# Side-chain edits in a minibinder against a tetrapyrrole methylase domain-containing protein

A tyrosine on an accessible β-strand marks the centre of this site on the target, a tetrapyrrole methylase domain-containing protein. The strand offers backbone hydrogen bonds, and the helices flanking it present a mix of nonpolar and charged side chains. The binder is a 64-residue minibinder. All structures here are predicted, and the outcomes are computed from their interfaces rather than measured.

Target sequence: MFRNKVYIVGVGPGSPKYLTREAEEAIREASVIVGWELDLLPARHLIDGKKIYLQNVKNYVQVAETAAKEARKSNETVAVLRIGDPCISSGLDGLLKVFPDFEVRIVSGISSIQLAAAAAQINIDESVLISFHDGGDDFEKKRRFMLDGLNQNRHLIILTGPDLGPKEAAIYLTNNGISEITPAIVCENLALSDEKISRGTLQDMAAKQFSWRSVMVVI

Starting binder sequence: MYGRIASVVPADDEEAEEPFKLVVFPWSTDMTLEQFRQAFDDNNLTPHYSDEDIERIWRFFTRR

In silico complex, binder last:
Amino acid sequence: MFRNKVYIVGVGPGSPKYLTREAEEAIREASVIVGWELDLLPARHLIDGKKIYLQNVKNYVQVAETAAKEARKSNETVAVLRIGDPCISSGLDGLLKVFPDFEVRIVSGISSIQLAAAAAQINIDESVLISFHDGGDDFEKKRRFMLDGLNQNRHLIILTGPDLGPKEAAIYLTNNGISEITPAIVCENLALSDEKISRGTLQDMAAKQFSWRSVMVVI
Amino acid sequence: MYGRIASVVPADDEEAEEPFKLVVFPWSTDMTLEQFRQAFDDNNLTPHYSDEDIERIWRFFTRR
């Protein structure tokens, strides 16, 4: 039915040790690799001999479209690499539109959300997952949803972003009736060389500045 | 180690039928930064990439 295949591959949060065997198999099969430098980093040892399309903020849509166009001509298999897992704040909807005539296979990866839950020692299925990573989109509803989650005795796992960092999230929660002594963890730059895990309360987090590239857990 | 870099940049001609062009060129792990910059310049890519961008890409591919 489809002439071409595209893998959309989660490569894990940064270290090659989180790269799954399924991800390695997909990358080895593909002759064409697409991704940002950060997305390719965990699999850098697997890209030799391949045609590499690097994405950046100026061209990322056009790069993916061009890679698809060229792959159609040559019946090449494409792997689009994404840090973490492709189903979490990774532009999946847009990628699916680029490859409508390809057999799409999404390969899961270890997410920073899973690492943050492990660090906090909480059950993910007892948590509300909310992403502010891309900004703007339904911002006020997402902030309200944080309150609703906590008020229904759920943990929060928050992918913070440019519009709401961990400090700002803590301030918002405490200003809206959540106890200042509520336990919280902020995981900065997970799987990067400057990874830092801060543990404390919402009061502690409201008093500090953090990288916007964070995962915040409110327990 | 070696491979190919595929770069997608705005077309040279504003009247071109395609708004972007594809440039594909080889690289190897033994390239110096100067050789890498020259490869970008030889392919008319330097208007689209800063010196810092090229160095960052070079470090990534040569693992430096």

In the starting model, the binder's first strand pairs with the target backbone at Gly49, Lys50 and Ile52. Side chains from its first and second strands cover target Tyr53 and the helix bearing Gln62 and Thr66, while its second helix lies against target Leu40, Leu41, Arg44 and Leu54. Each candidate is made from, and compared with, the baseline, meaning the best design up to that point.

## Y2S

Binder Tyr2, at the start of the first strand, shares a backbone hydrogen bond with target Gly49. Against the baseline, the Y2S variant is predicted to bind far more tightly. Ser2 keeps that bond and adds a backbone hydrogen bond to target Asp48, and binder Trp27 now rests on target Ile47. Removing the bulky ring may let this end of the sheet settle against the target loop. Y2S is carried forward.

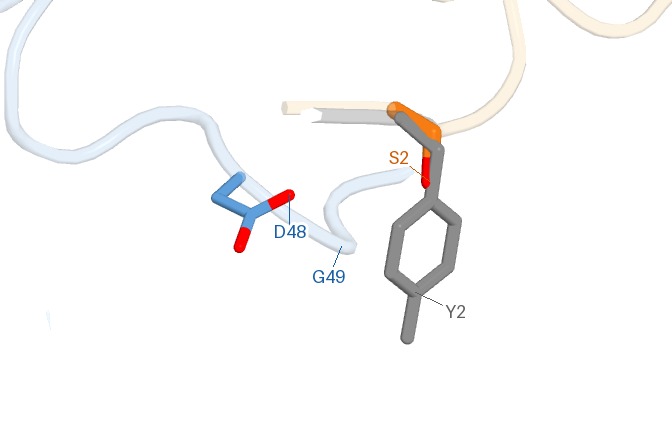
The Y2S edit beside target Asp48 and Gly49, with the old side chain in gray, the new one in orange and target residues in blue. Only one of the repeated predictions is pictured each time, with dashes for its possible hydrogen bonds; the text follows the consensus of the predictions, so the two can differ.

## W27V

Binder Trp27, on the second strand, lies against target Ile47. The predicted effect of W27V on binding is negative. Val27 makes no lasting contact with the target, and binder Phe61 loses target Ile47 and Leu54. Valine is probably too short to fill the indole's place in this nonpolar cluster. The baseline keeps Trp27.

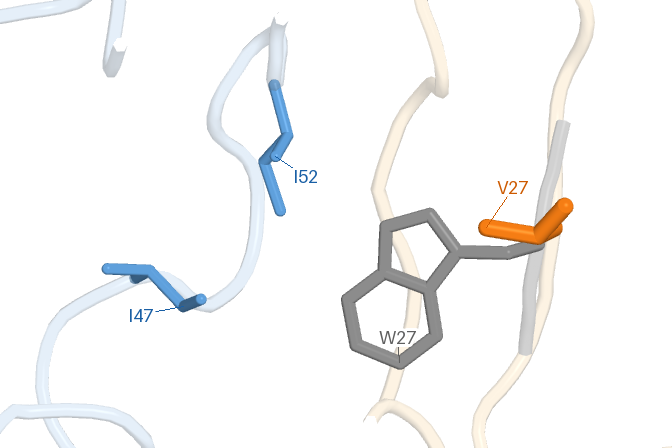
The W27V edit with target Ile47 and Ile52.

## R4W and W27L

Binder Arg4, on the first strand, pairs with the backbone of target Lys50 and Ile52 and lies along the like-charged Lys51, while binder Trp27 covers target Ile47. Compared with the baseline, the binder carrying R4W and W27L shows a large loss of predicted affinity.

Trp4 preserves the pairing and the packing, but Leu27 has no stable partner. Binder Phe61 loses target Ile47 and binder Ser2 loses its bond to target Asp48, although binder Arg63 gains one to the backbone of target Arg44. The changes around position 27 resemble those with valine, but the cost cannot be divided between the edits. Neither is kept.

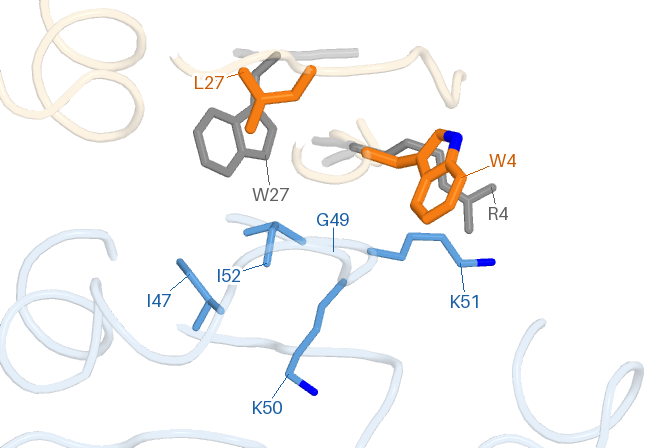
The R4W and W27L edits with target Ile47, Gly49, Lys50, Lys51 and Ile52.

## F20H

Binder Phe20, on the second strand, sits against target Gln62. Relative to the baseline, the F20H variant is predicted to bind far more weakly. The complex cannot be modelled reliably, so no contacts are available to explain the result. A smaller, more polar ring may cover the target helix poorly. The edit is set aside.

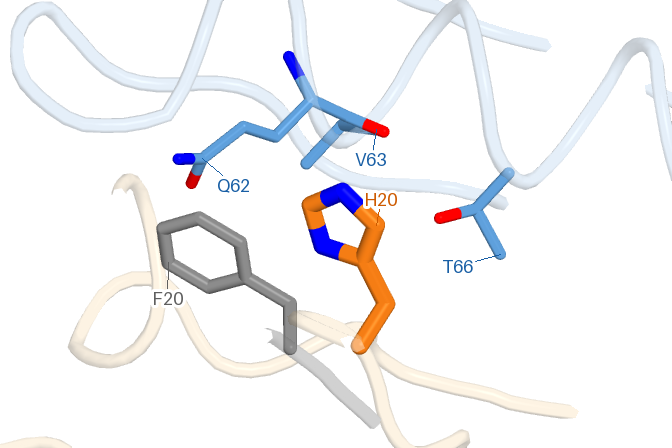
The F20H edit with target Gln62, Val63 and Thr66.

## R4E

Binder Arg4 holds a positive charge close to target Lys51, and R4E reverses that charge. The computed effect on binding is neutral. Glu4 retains the backbone bonds and the packing against that lysine, and binder Ile57 picks up target Glu37. Opposite charges might be expected to help, but solvent probably screens these surface side chains. The baseline stands.

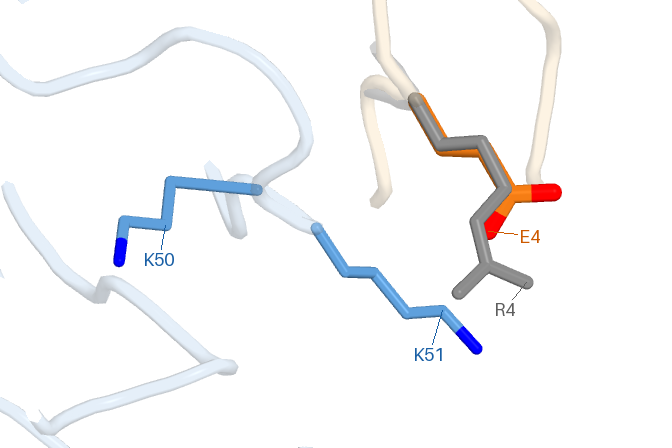
The R4E edit with target Lys50 and Lys51.

## E18D and L22V

Binder Glu18, in a loop, only grazes target Lys69, while binder Leu22, on the second strand, contacts target Tyr53, Thr66 and Glu70. With E18D and L22V, the binder shows essentially no change in predicted affinity. Asp18 forms a salt bridge with target Lys69, and Val22 keeps target Tyr53 and Glu70 but loses Thr66. The changes may offset each other, or both may be minor. Neither is carried forward.

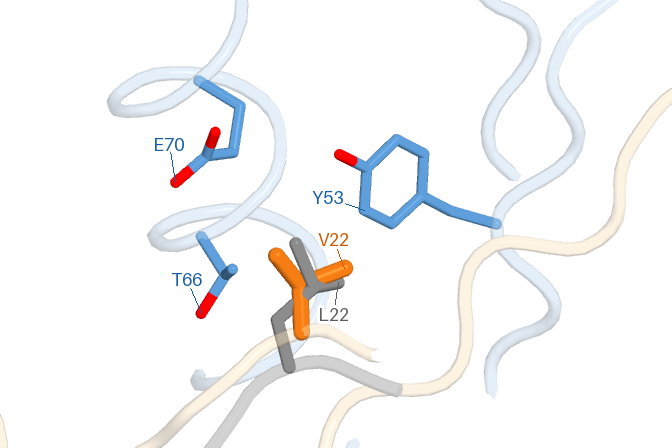
The L22V edit with target Tyr53, Thr66 and Glu70.

## F20W

F20W enlarges the ring of binder Phe20, which rests on target Gln62. This variant is predicted to bind more tightly than the baseline. Trp20 keeps that contact and also reaches target Asn59 in the preceding loop. Together with the histidine result, this suggests that the position rewards a broad, mostly nonpolar aromatic surface. F20W joins Y2S in the baseline.

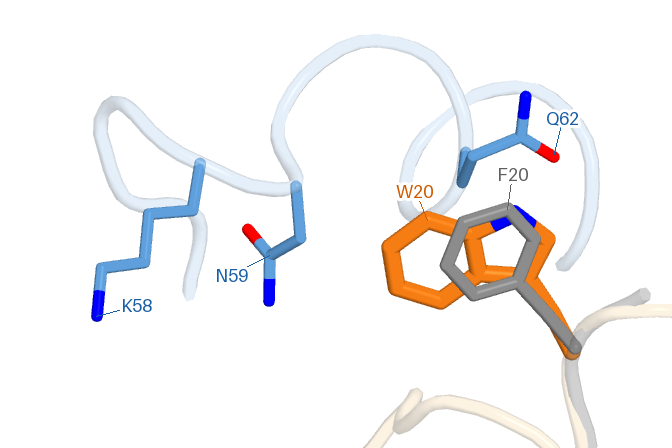
The F20W edit with target Lys58, Asn59 and Gln62.

## F60S

Binder Phe60, on the second helix, nestles among target Leu40, Leu41, Arg44 and Ile47 and makes a backbone hydrogen bond to that arginine. The modelled effect of F60S on binding is negative.

Ser60 keeps the hydrogen bond and touches target Glu37, but the ring's packing is gone. Binder Val8 and Leu22 also lose target Tyr53, and binder Phe61 loses target Leu54. New hydrogen bonds join binder Ala6 and Ser7 to target Leu54, and Ser7 to target Asn59, yet they apparently cannot replace the buried nonpolar surface. Phe60 stays.

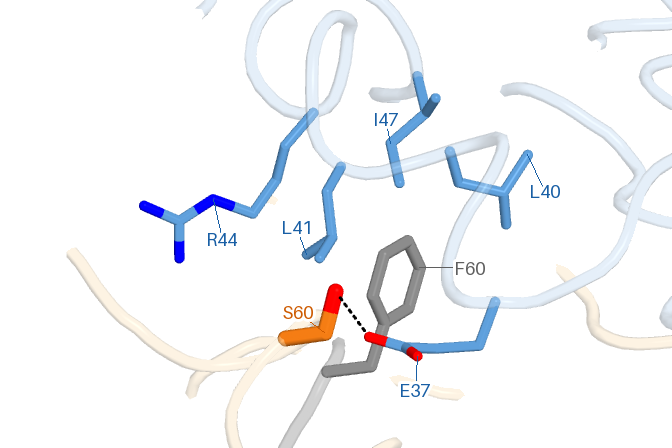
The F60S edit with target Glu37, Leu40, Leu41, Arg44 and Ile47.

## V8E and F61H

Binder Val8, on the first strand, contacts target Tyr53, Gln62, Val63 and Thr66 and has a backbone hydrogen bond to Asn59. Binder Phe61, on the second helix, covers target Ile47, Ile52 and Leu54. Compared with the baseline, the binder carrying V8E and F61H shows a large loss of computed affinity. No dependable bound arrangement emerges. Burying a carboxylate and making an aromatic contact more polar could each be costly, and this candidate does not separate them. Both edits are dropped.

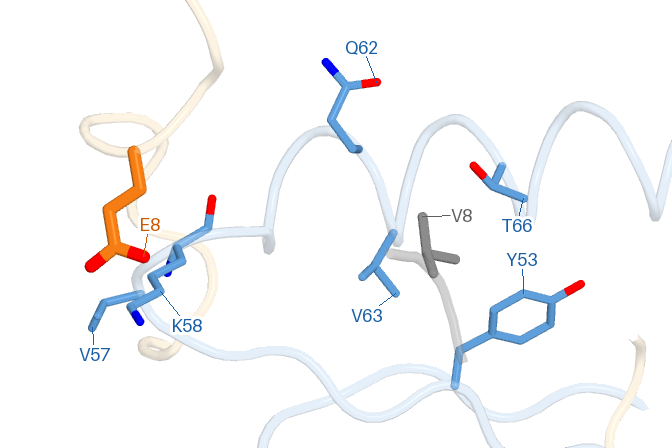
The V8E edit, with the variant laid onto the earlier design's pose, among target Tyr53, Val57, Lys58, Gln62, Val63 and Thr66.

## W27L and R59W

Binder Trp27 rests on target Ile47, and binder Arg59, on the second helix, only brushes target Arg44. The variant with W27L and R59W is predicted to bind far more weakly than the baseline.

Trp59 remains peripheral, Leu27 holds no lasting contact, and binder Phe61 loses target Ile47 and Leu54. Binder Arg63 gains a backbone hydrogen bond to target Arg44. Phe61 has now lost packing with each replacement of Trp27, which suggests that the indole supports it, though R59W may add to the cost. The baseline is unchanged.

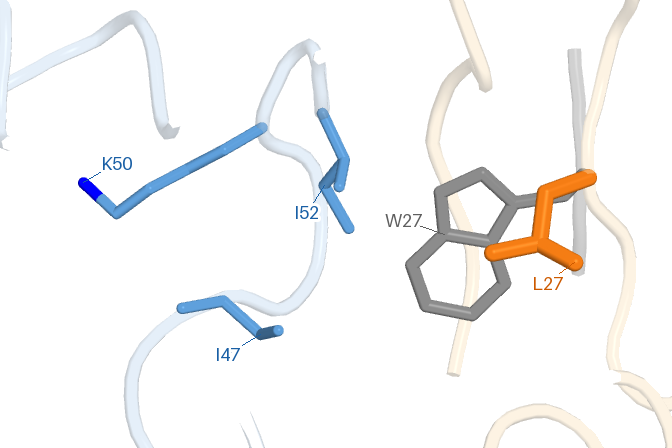
The W27L edit with target Ile47, Lys50 and Ile52.

## S7L and R63G

Binder Ser7, on the first strand, has no consistent target contact, while binder Arg63, in the C-terminal loop, lies against the like-charged target Arg44. The predicted effect of S7L with R63G on binding is positive.

Leu7 meets target Leu54, and Gly63 hardly touches target Arg44. Binder Ala6 gains a backbone bond with target Leu54, binder Val24 reaches target Lys51, and binder Phe61 gains a backbone bond to target Arg44, while binder Val8 loses target Tyr53. Added nonpolar packing and reduced charge repulsion are both plausible causes, and neither is isolated. Both edits enter the baseline.

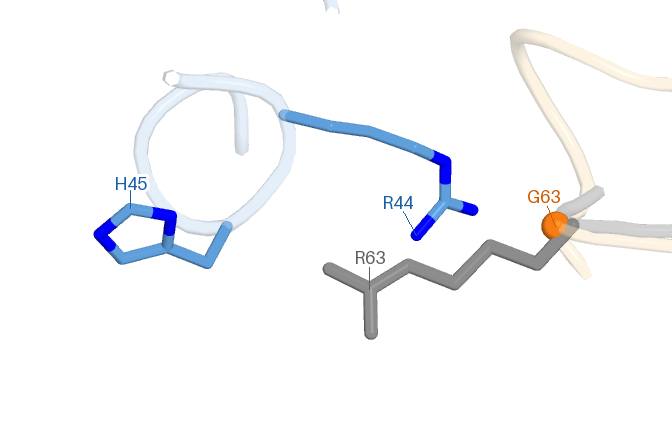
The R63G edit with target Arg44 and His45.

## R4Q

R4Q removes the charge of binder Arg4, which still lies along target Lys51. Compared with the baseline, this binder shows no appreciable change in predicted affinity. Gln4 makes the same backbone bonds to target Lys50 and Ile52 and the same packing contact, so the neighbouring like charges probably cost little. The edit is not adopted.

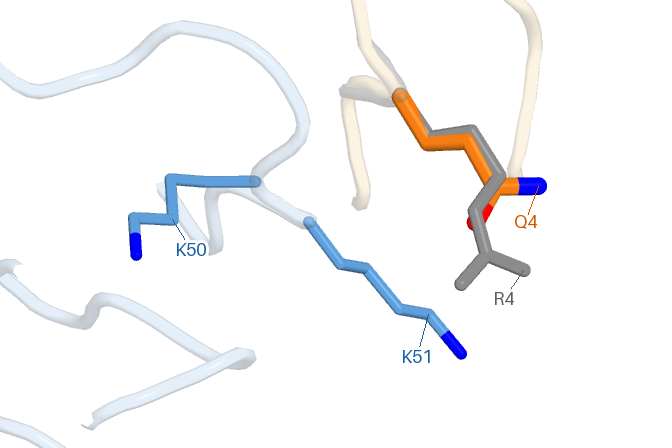
The R4Q edit with target Lys50 and Lys51.

## R4Q and R64K

Binder Arg4 flanks target Lys51, whereas the binder's terminal Arg64 has no regular partner on the target. The variant with R4Q and R64K is expected to bind about as well as the baseline. Gln4 again preserves the strand contacts, and Lys64 stays unengaged, as befits a conservative exchange outside the interface. Neither edit is kept.

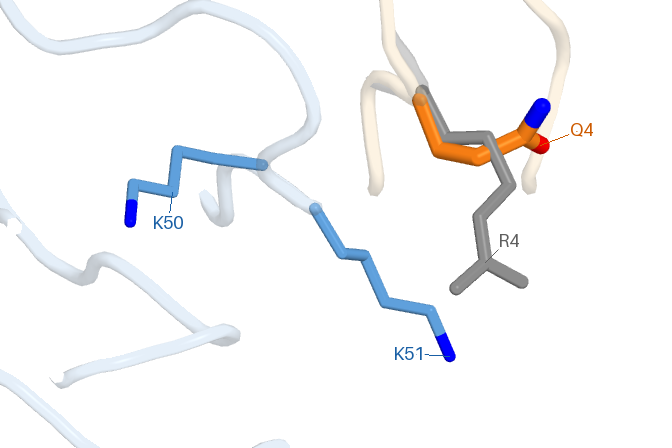
The R4Q edit beside target Lys50 and Lys51.

## E18D

In the current baseline, binder Glu18 forms a salt bridge with target Lys69. The computed effect of E18D on binding is neutral. The shorter Asp18 only skims the lysine, although it formed the bridge when paired with L22V. This interaction comes and goes with either acid and probably contributes little. Glu18 remains.

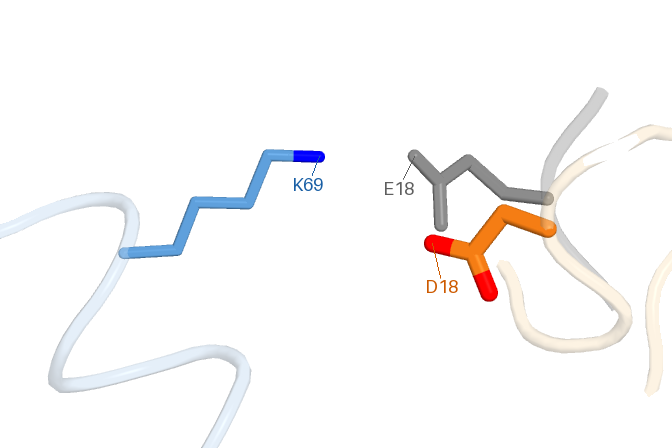
The E18D edit with target Lys69.

## V8D and T62Q

Binder Val8 sits against target Gln62, Val63 and Thr66, and binder Thr62, on the second helix, makes a backbone hydrogen bond to target Arg44. With V8D and T62Q, the binder shows a large loss of predicted affinity.

Asp8 keeps the backbone bond to target Asn59 and hydrogen-bonds to target Thr66, but loses target Gln62. The binder's new Gln62 scarcely reaches target Arg44, binder Ala6 loses target Lys51, and binder Glu18 loses its salt bridge. As with V8E, the cost of stripping water from an acid is a likely factor, though neither acid is tested alone. Both edits are discarded.

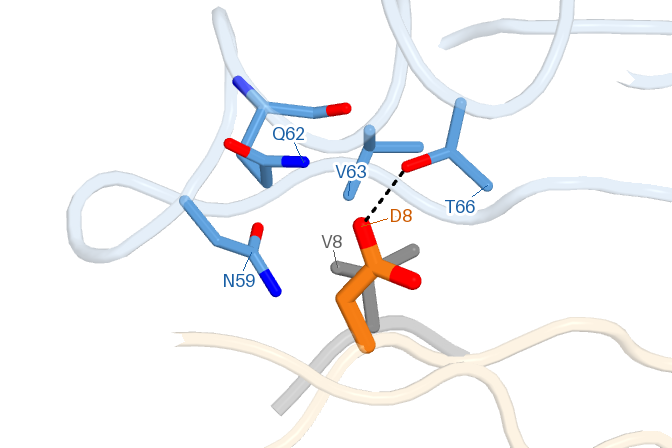
The V8D edit with target Asn59, Gln62, Val63 and Thr66.

## R4E on the updated baseline

Binder Arg4, next to target Lys51, is reversed in charge again, now with F20W, S7L and R63G present. The R4E variant and the baseline are predicted to bind about equally. Glu4 retains the backbone pairing and the packing, supporting the inference that charge matters little here. Arg4 is retained.

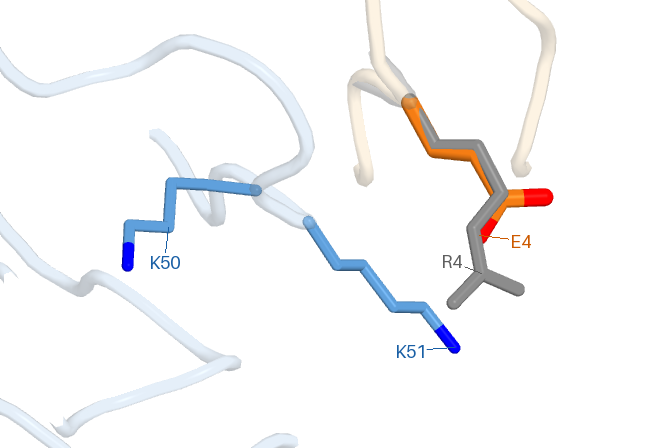
The R4E edit beside target Lys50 and Lys51.

## I5W

Binder Ile5, on the first strand, makes only glancing contact with target Ile52 and Leu54. The predicted effect of I5W on binding is strongly negative. Trp5 presses against both residues, but binder Met1, Ala6 and Leu7 lose their packing with target Ile47, Lys51 and Leu54, respectively. The indole probably crowds the junction and shifts the rest of the strand. The edit is not carried forward.

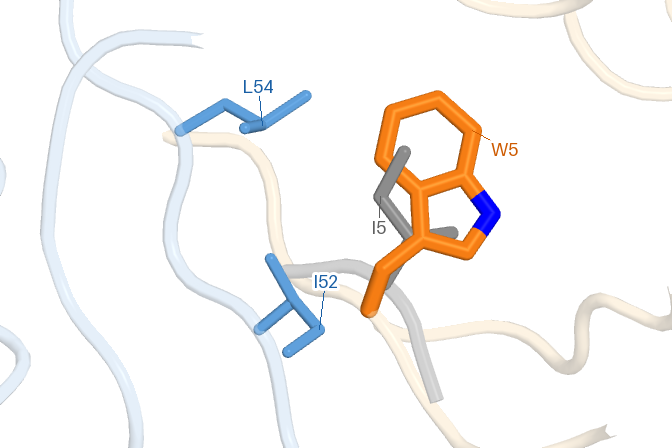
The I5W edit with target Ile52 and Leu54.

## The design carrying Y2S, S7L, F20W and R63G

The best design in the series combines these four edits. Its interface is modelled with confidence, and it is predicted to bind far better than the starting binder.

Final binder sequence: MSGRIALVVPADDEEAEEPWKLVVFPWSTDMTLEQFRQAFDDNNLTPHYSDEDIERIWRFFTGR

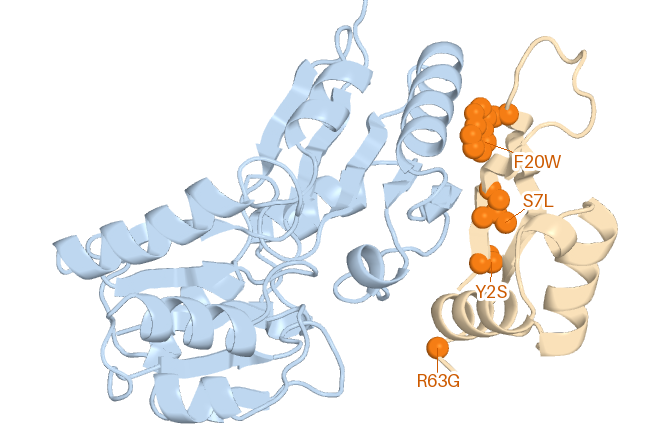
The whole final complex, with the target in pale blue, the binder in pale orange and the side chains that differ from the start as orange spheres.

## What the target wants from a binder

The predictions favor a binder whose first strand pairs with the target backbone from Gly49 to Leu54, through binder positions 2, 4 and 6, with nonpolar packing on both sides. Serine is much preferred to tyrosine at position 2. On one side, binder Trp27, Phe60 and Phe61 form an aromatic cover over target Leu40, Leu41, Ile47, Ile52 and Leu54. On the other, binder Val8 and a large aromatic at position 20, tryptophan being the best tried, meet the target around Gln62. Leucine at binder position 7 and glycine at 63 are favored as a pair.

The predictions disfavor smaller side chains at binder positions 27 and 60, histidine at 20 and the bulk of tryptophan at 5. Acids at position 8 and histidine at 61 are also suspect, although that evidence comes from paired edits. The charge at position 4 and the length of the acid at 18 make little computed difference, so close strand pairing and well-fitted nonpolar surfaces appear to matter more than tuning these exposed charges.